Q: What is the target, and where does the binder sit?

A: It is an L,D-transpeptidase from Hyphomicrobiales, possibly just one domain. The binder, a nanobody, is modelled against a helix and neighboring loops. No lab measurement is involved: every structure and outcome here is a computed prediction.

Q: The target sequence is: MVHWRKLIAASLTTLGLTFNANAAILAKIDLNDQEMQVFVDGKLRHTWSIASGRRGYETPTGSYRPQRLEREWYSRQYDDAPMPYSVFFSGGYAIHGGYGRMGRPASHGCVRLNTTNAARFYALVAEHGPRHTRIVIDE

The starting nanobody, numbered sequentially rather than by an antibody scheme, is: EVQLQASGGGLVQAGGSLRLSCAASRSISELLDMGWYRQAPGKQRELVASIFSGDFTAYPDSVKGRFAISRDNAENTVYLQMNSLKPEDTAVYYCNTLDRKGKSFWGQGTQVTVSS

A model of the two together, with the target as the first chain:
């Protein structure tokens, strides 16, 4: 054996389980650079400018999983501002779409993307499943 | 800035199927997504299907496995295939898209009635 046979069997099983979309989705958010990188199956697929929480409304650092997906959401705290393609990761904090300047902290704590990029991230999470997605927010 | 036309509703017996269509005034390949909503009398409108660029799709549990959204870019049309219909699927069905600011644009509704 025959060690190669066990490795081959394990490899075939893993390949069979991952052939279609069992990619780990990793979103790495850098608050200092105001940038989000999205990895699919360990390969960098997107690099996007963001707007995170401004002074006094800091976006919480940490490692999260998506908790709730909302294609349409309106912020009751902020004049029913639209939050299209919301991916909630911790309580009321979400990665979502919006209009306005990216590349500097400007939000009330959420991670804002332009709506095109938010739709892409939302679709990746919806297709692969929240359990296969990790969101890491660091300075 | 986009106009949507939903059609294909009708009366069907429980267990039956219907296919709804939503024609868009702009190329659907340029839209971020298209969604189907339904609203039953006295109830709030609910999302039942979404299709995104790249043909990614999403459904709530209430219709998952029974409804299928698809699109035909050449016909500028999005479809909702509804199978295994139940009386609780009775509603007016609307199609919808969002602009870059998150503002909704709606089509006129089409009535679906599922008899027991």

Each design is compared with the template, the best nanobody so far. What does L98Q in CDR3 do?

A: L98 rests against target R71, E72 and Y85. Predicted affinity falls sharply, and no reliable pose emerges. A polar amide probably replaces leucine's hydrophobic packing poorly.

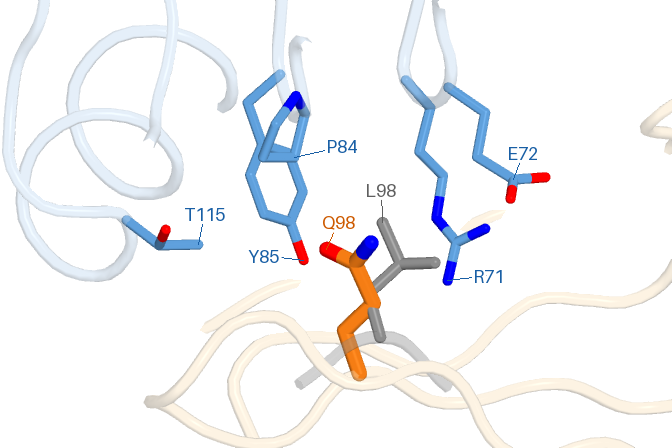
L98Q overlaid on the template pose near R71, E72 and Y85, with the old side chain gray, the new one orange and target residues blue. Only one of the repeated predictions is pictured each time, with dashes for its possible hydrogen bonds; the text follows the consensus of the predictions, so the two can differ.

Q: And G102F, also in CDR3?

A: G102 only grazes target Y74, P82 and P84. This design is predicted to bind far better and becomes the template. F102 packs against target P82, P84, G98, Y99 and T115, and its backbone hydrogen-bonds to Y74. The ring likely covers surface that glycine leaves bare. The pose shifts too, letting nanobody Y59 and K64 reach target E127.

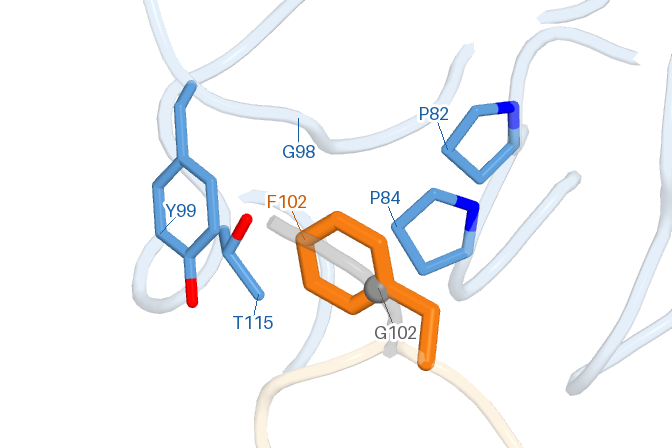
G102F among target P82, P84, G98, Y99 and T115.

Q: What about K101P next door?

A: K101 just brushes target Y74. The calculation strongly disfavors the mutation. Proline hardly meets target Y99, and nanobody F102 loses target G98 and Y99, suggesting that a stiffened loop misplaces the ring.

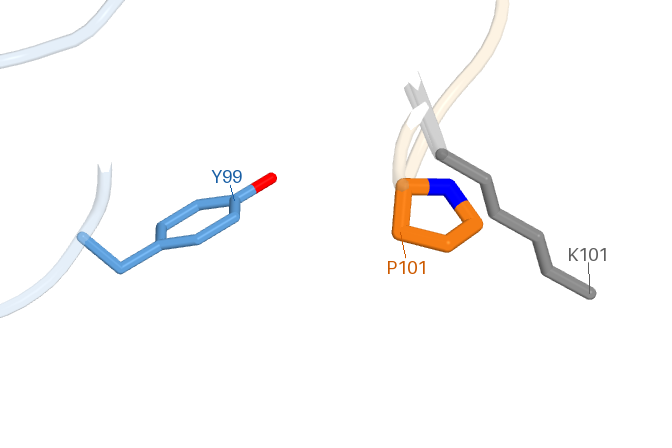
K101P beside target Y99.

Q: How does F102W fare?

A: F102 spans the patch from target P82 to T115. Tryptophan is predicted to impair binding greatly. It keeps most contacts but loses target T115, while nanobody Y59 and S104 each lose a hydrogen bond. The larger ring may fit awkwardly.

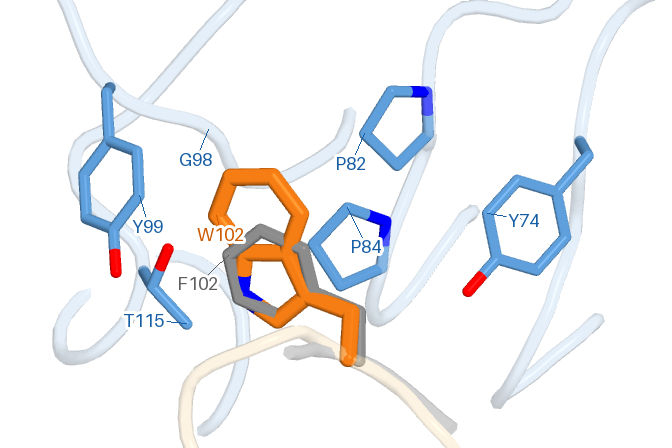
F102W near target Y74, P82, P84 and T115.

Q: And S53R in CDR2?

A: S53 has no consistent target contact. Predicted affinity rises, and R53 joins the template. Arginine has no consistent contact either, so the interface offers no explanation.

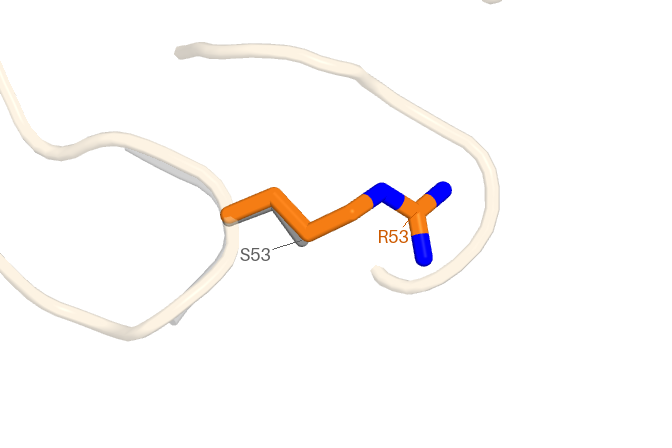
S53R, with no target residue close enough to draw.

Q: What happens with L98R?

A: L98 now lies against target R71 and Y85. The design is predicted to bind far worse and has no dependable pose. As with glutamine, hydrophobic packing is probably lost, and target R71 may repel the added charge.

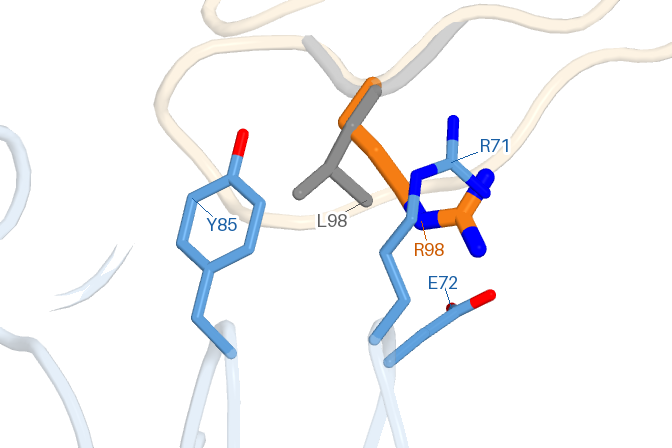
L98R overlaid on the template pose by target R71, E72 and Y85.

Q: What about A58Y+K103L?

A: A58 in CDR2 touches target A123, and K103 in CDR3 leans on target Y74. The pair is heavily disfavored by the calculation. In a different pose, Y58 meets target R68 and L103 has no lasting partner. Tyrosine may be too bulky beside the helix, though either mutation could be responsible.

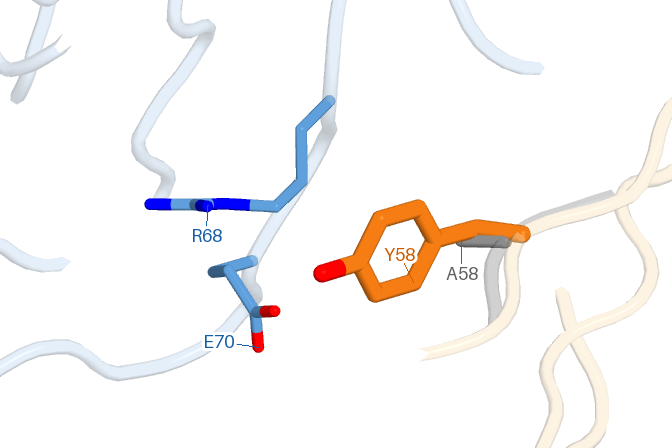
A58Y near target R68 and E70, with the old binder overlaid on the new pose.

Q: And D33S+Y59E?

A: D33 in CDR1 forms a salt bridge with target R71 and a hydrogen bond with Y85. The Y59 backbone bonds to target E127. Predicted affinity drops steeply, leaving no trustworthy pose. Serine cannot form the salt bridge, and glutamate may repel target E127.

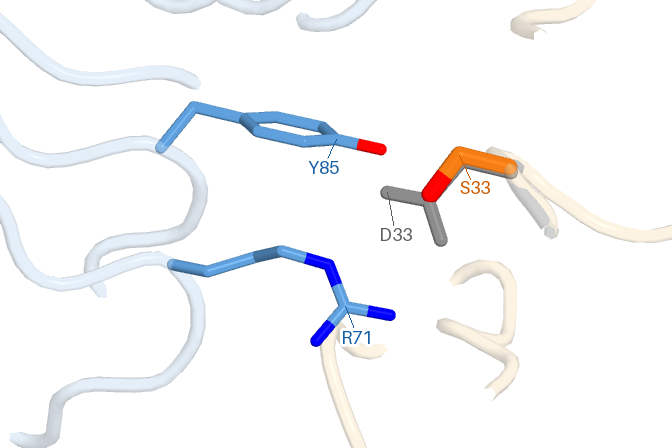
D33S overlaid on the template pose by target R71 and Y85.

Q: How about D33T+S104R?

A: D33 holds target R71 and Y85, while S104 hydrogen-bonds to target E72. This design is predicted to bind much worse, with its placement uncertain. Losing the aspartate's charge is again plausible, but arginine could also crowd the space at 104.

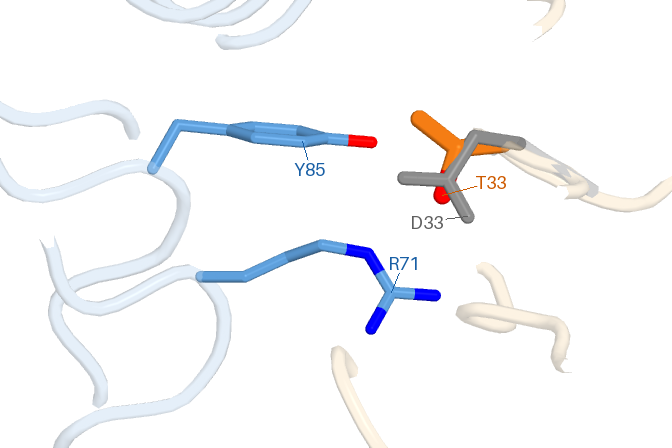
D33T overlaid on the template pose beside target R71 and Y85.

Q: What does Y59W+F102L do?

A: Y59 bonds to target E127 through its backbone, and F102 covers the patch around target P84. The calculation strongly disfavors the pair. The pose shifts, W59 scarcely reaches target E127, and L102 touches target Y74, P82 and P84 but misses G98, Y99 and T115. Leucine may be too short, although Y59W could contribute.

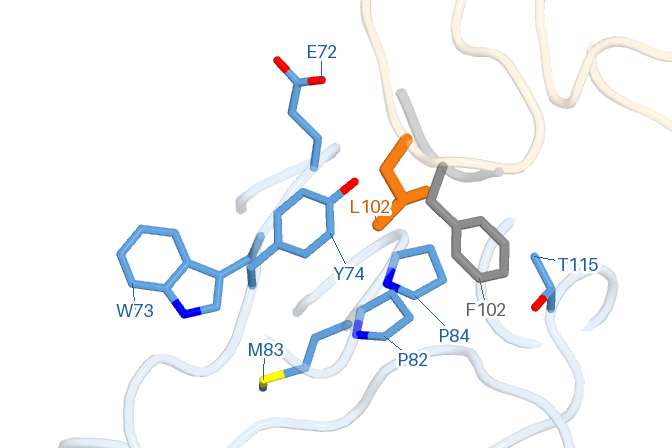
F102L near target Y74, P82, P84 and T115.

Q: And D33W+F102M?

A: D33 pairs with target R71, and F102 packs around target P84. Together the mutations are predicted to impair binding severely, and no convincing pose appears. Both a salt bridge and a flat ring are removed, so their effects cannot be separated.

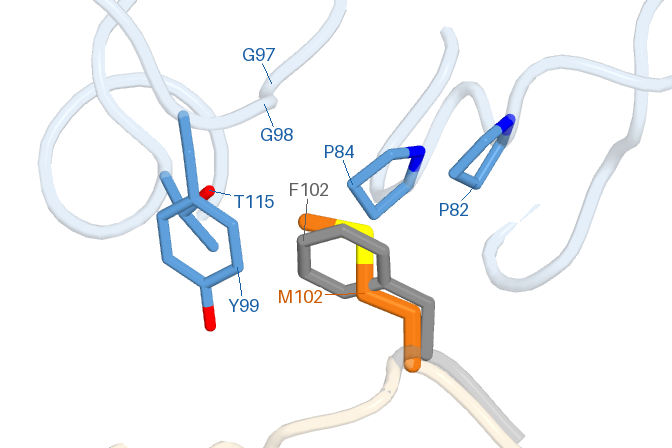
F102M overlaid on the template pose near target P82, P84 and Y99.

Q: What about T97S+F102L?

A: T97 skims target R71, and F102 reaches across to target T115. Predicted affinity falls a long way. S97 behaves much like threonine, while L102 again misses target G98, Y99 and T115. That repeated loss points toward leucine, without isolating it.

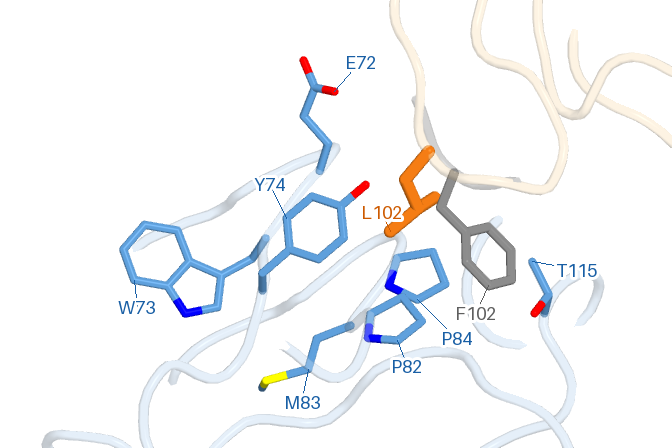
F102L beside target Y74, P82 and P84.

Q: How does D99T+K103R fare?

A: Nanobody D99 has no regular partner, and K103 rests on target Y74. The design is predicted to bind better and becomes the template. T99 also lacks a partner, R103 lightly touches target E72 and Y74, and nanobody Y37 regains a hydrogen bond to target R71. More positive charge might suit target E72, but neither mutation can be credited alone.

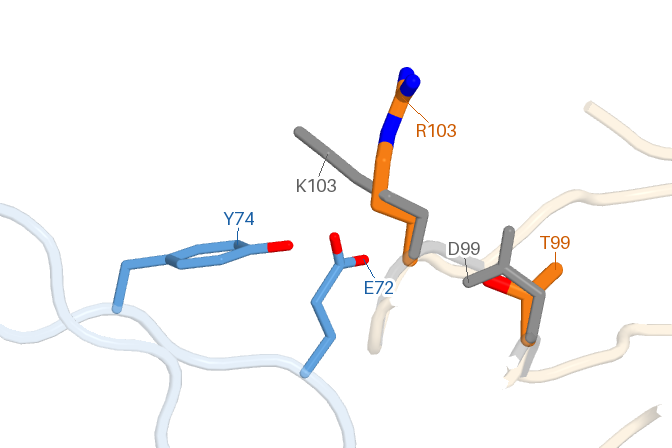
K103R and D99T, with target E72 and Y74.

Q: And N96G?

A: N96, at the base of CDR3, hydrogen-bonds to target R71. The mutation is strongly disfavored by the calculation. Glycine hardly touches that arginine and the pose is different, perhaps because the bond helps orient this template.

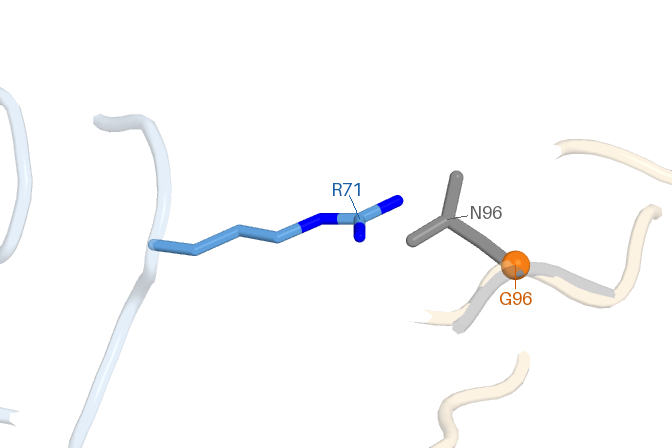
N96G near target R71, with the old binder overlaid on the new pose.

Q: What about L98V+R100Y?

A: L98 contacts target R71 and Y85, whereas R100 has no persistent partner. The design is predicted to bind far worse and finds no reliable pose. Valine is hydrophobic but may lack leucine's reach, and tyrosine's share is unknown.

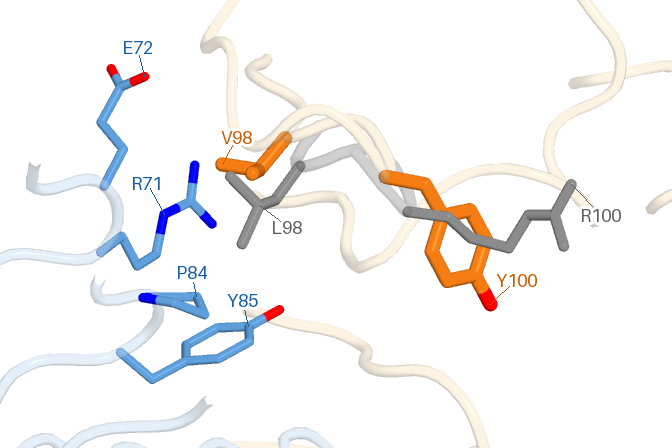
L98V and R100Y, with target R71, E72, P84 and Y85.

Q: And L32M+F102Y?

A: L32 in CDR1 touches target Y85, and F102 occupies its usual patch. Predicted affinity falls. M32 adds contact with target T115, and Y102 hydrogen-bonds to T115 but loses G98. Burying a hydroxyl may cost more than the bond returns, or methionine may be at fault.

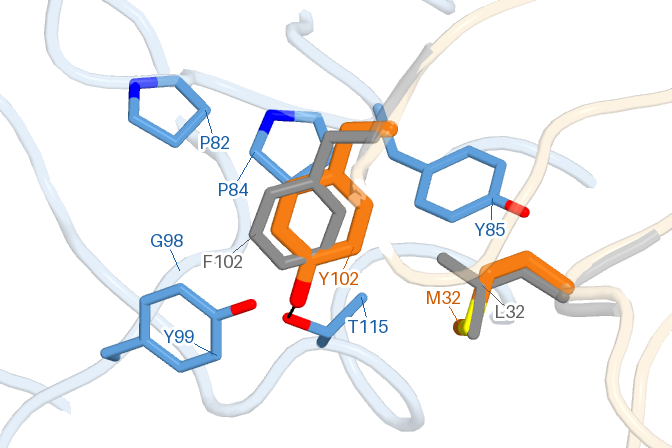
F102Y and L32M near target P84, Y85, Y99 and T115.

Q: What does F56H+R100K do?

A: F56 in CDR2 lies along the target helix at A119, R120 and A123, while R100 has no fixed contact. The pair is predicted to impair binding greatly. K100 gains a backbone hydrogen bond to target Y99, but H56 only brushes the helix and nanobody A58 loses target A123. A smaller, more polar ring probably packs less well, though both mutations may matter.

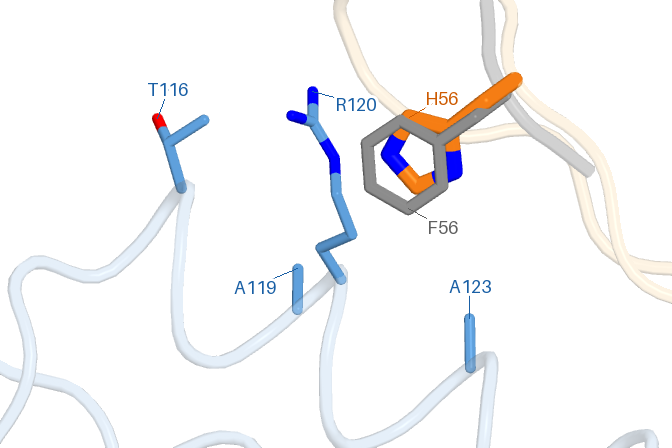
F56H beside target A119, R120 and A123.

Q: And L31F+N96G?

A: L31 in CDR1 makes no sustained contact, and N96 bonds to target R71. The calculation favors this design, which becomes the template. F31 has no sustained contact either, and G96 only grazes target R71. Since N96G alone is strongly disfavored on the same template, L31F makes the difference in this pairing. The contacts do not show why.

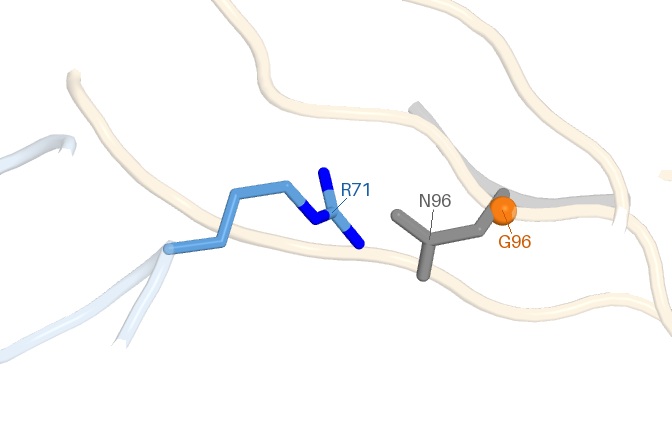
N96G beside target R71.

Q: Which design is best overall?

A: That one, G102F+S53R+D99T+K103R+L31F+N96G relative to the start. It is predicted to bind far better than the starting nanobody, with a confidently modelled interface.

Its sequence is: EVQLQASGGGLVQAGGSLRLSCAASRSISEFLDMGWYRQAPGKQRELVASIFRGDFTAYPDSVKGRFAISRDNAENTVYLQMNSLKPEDTAVYYCGTLTRKFRSFWGQGTQVTVSS

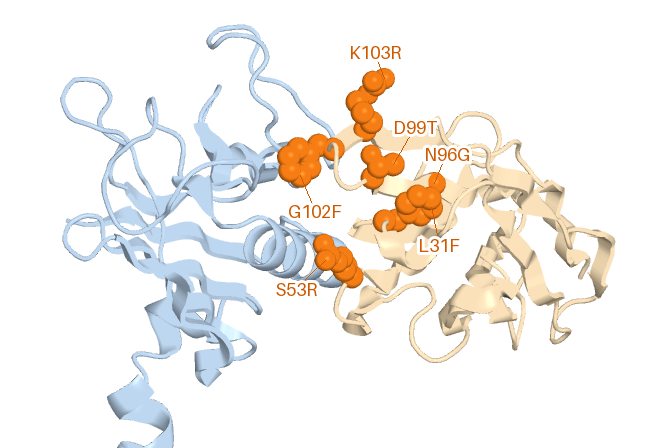
The final complex, with the target pale blue, the nanobody pale orange and the mutated side chains as orange spheres.

Q: What does this target want from a binder?

A: The predictions favor phenylalanine at nanobody position 102, covering target P82, P84, G98, Y99 and T115. Around target R71 and Y85, they favor leucine at 98 and aspartate at 33, supported by L32 and Y37, although D33 is only ever replaced alongside another mutation.

Against the target helix, the best model places aromatic F52 and F56 and a small A58. Nanobody K64 and R103 form salt bridges with target E127 and E72, and Y59 and S104 add hydrogen bonds to those same glutamates.

The calculation argues against polar or charged residues at 98, proline at 101, tryptophan at 102, and glycine at 96 without F31. More tentatively, it disfavors other replacements at 102, removing the charge at 33, histidine at 56 and bulk at 58.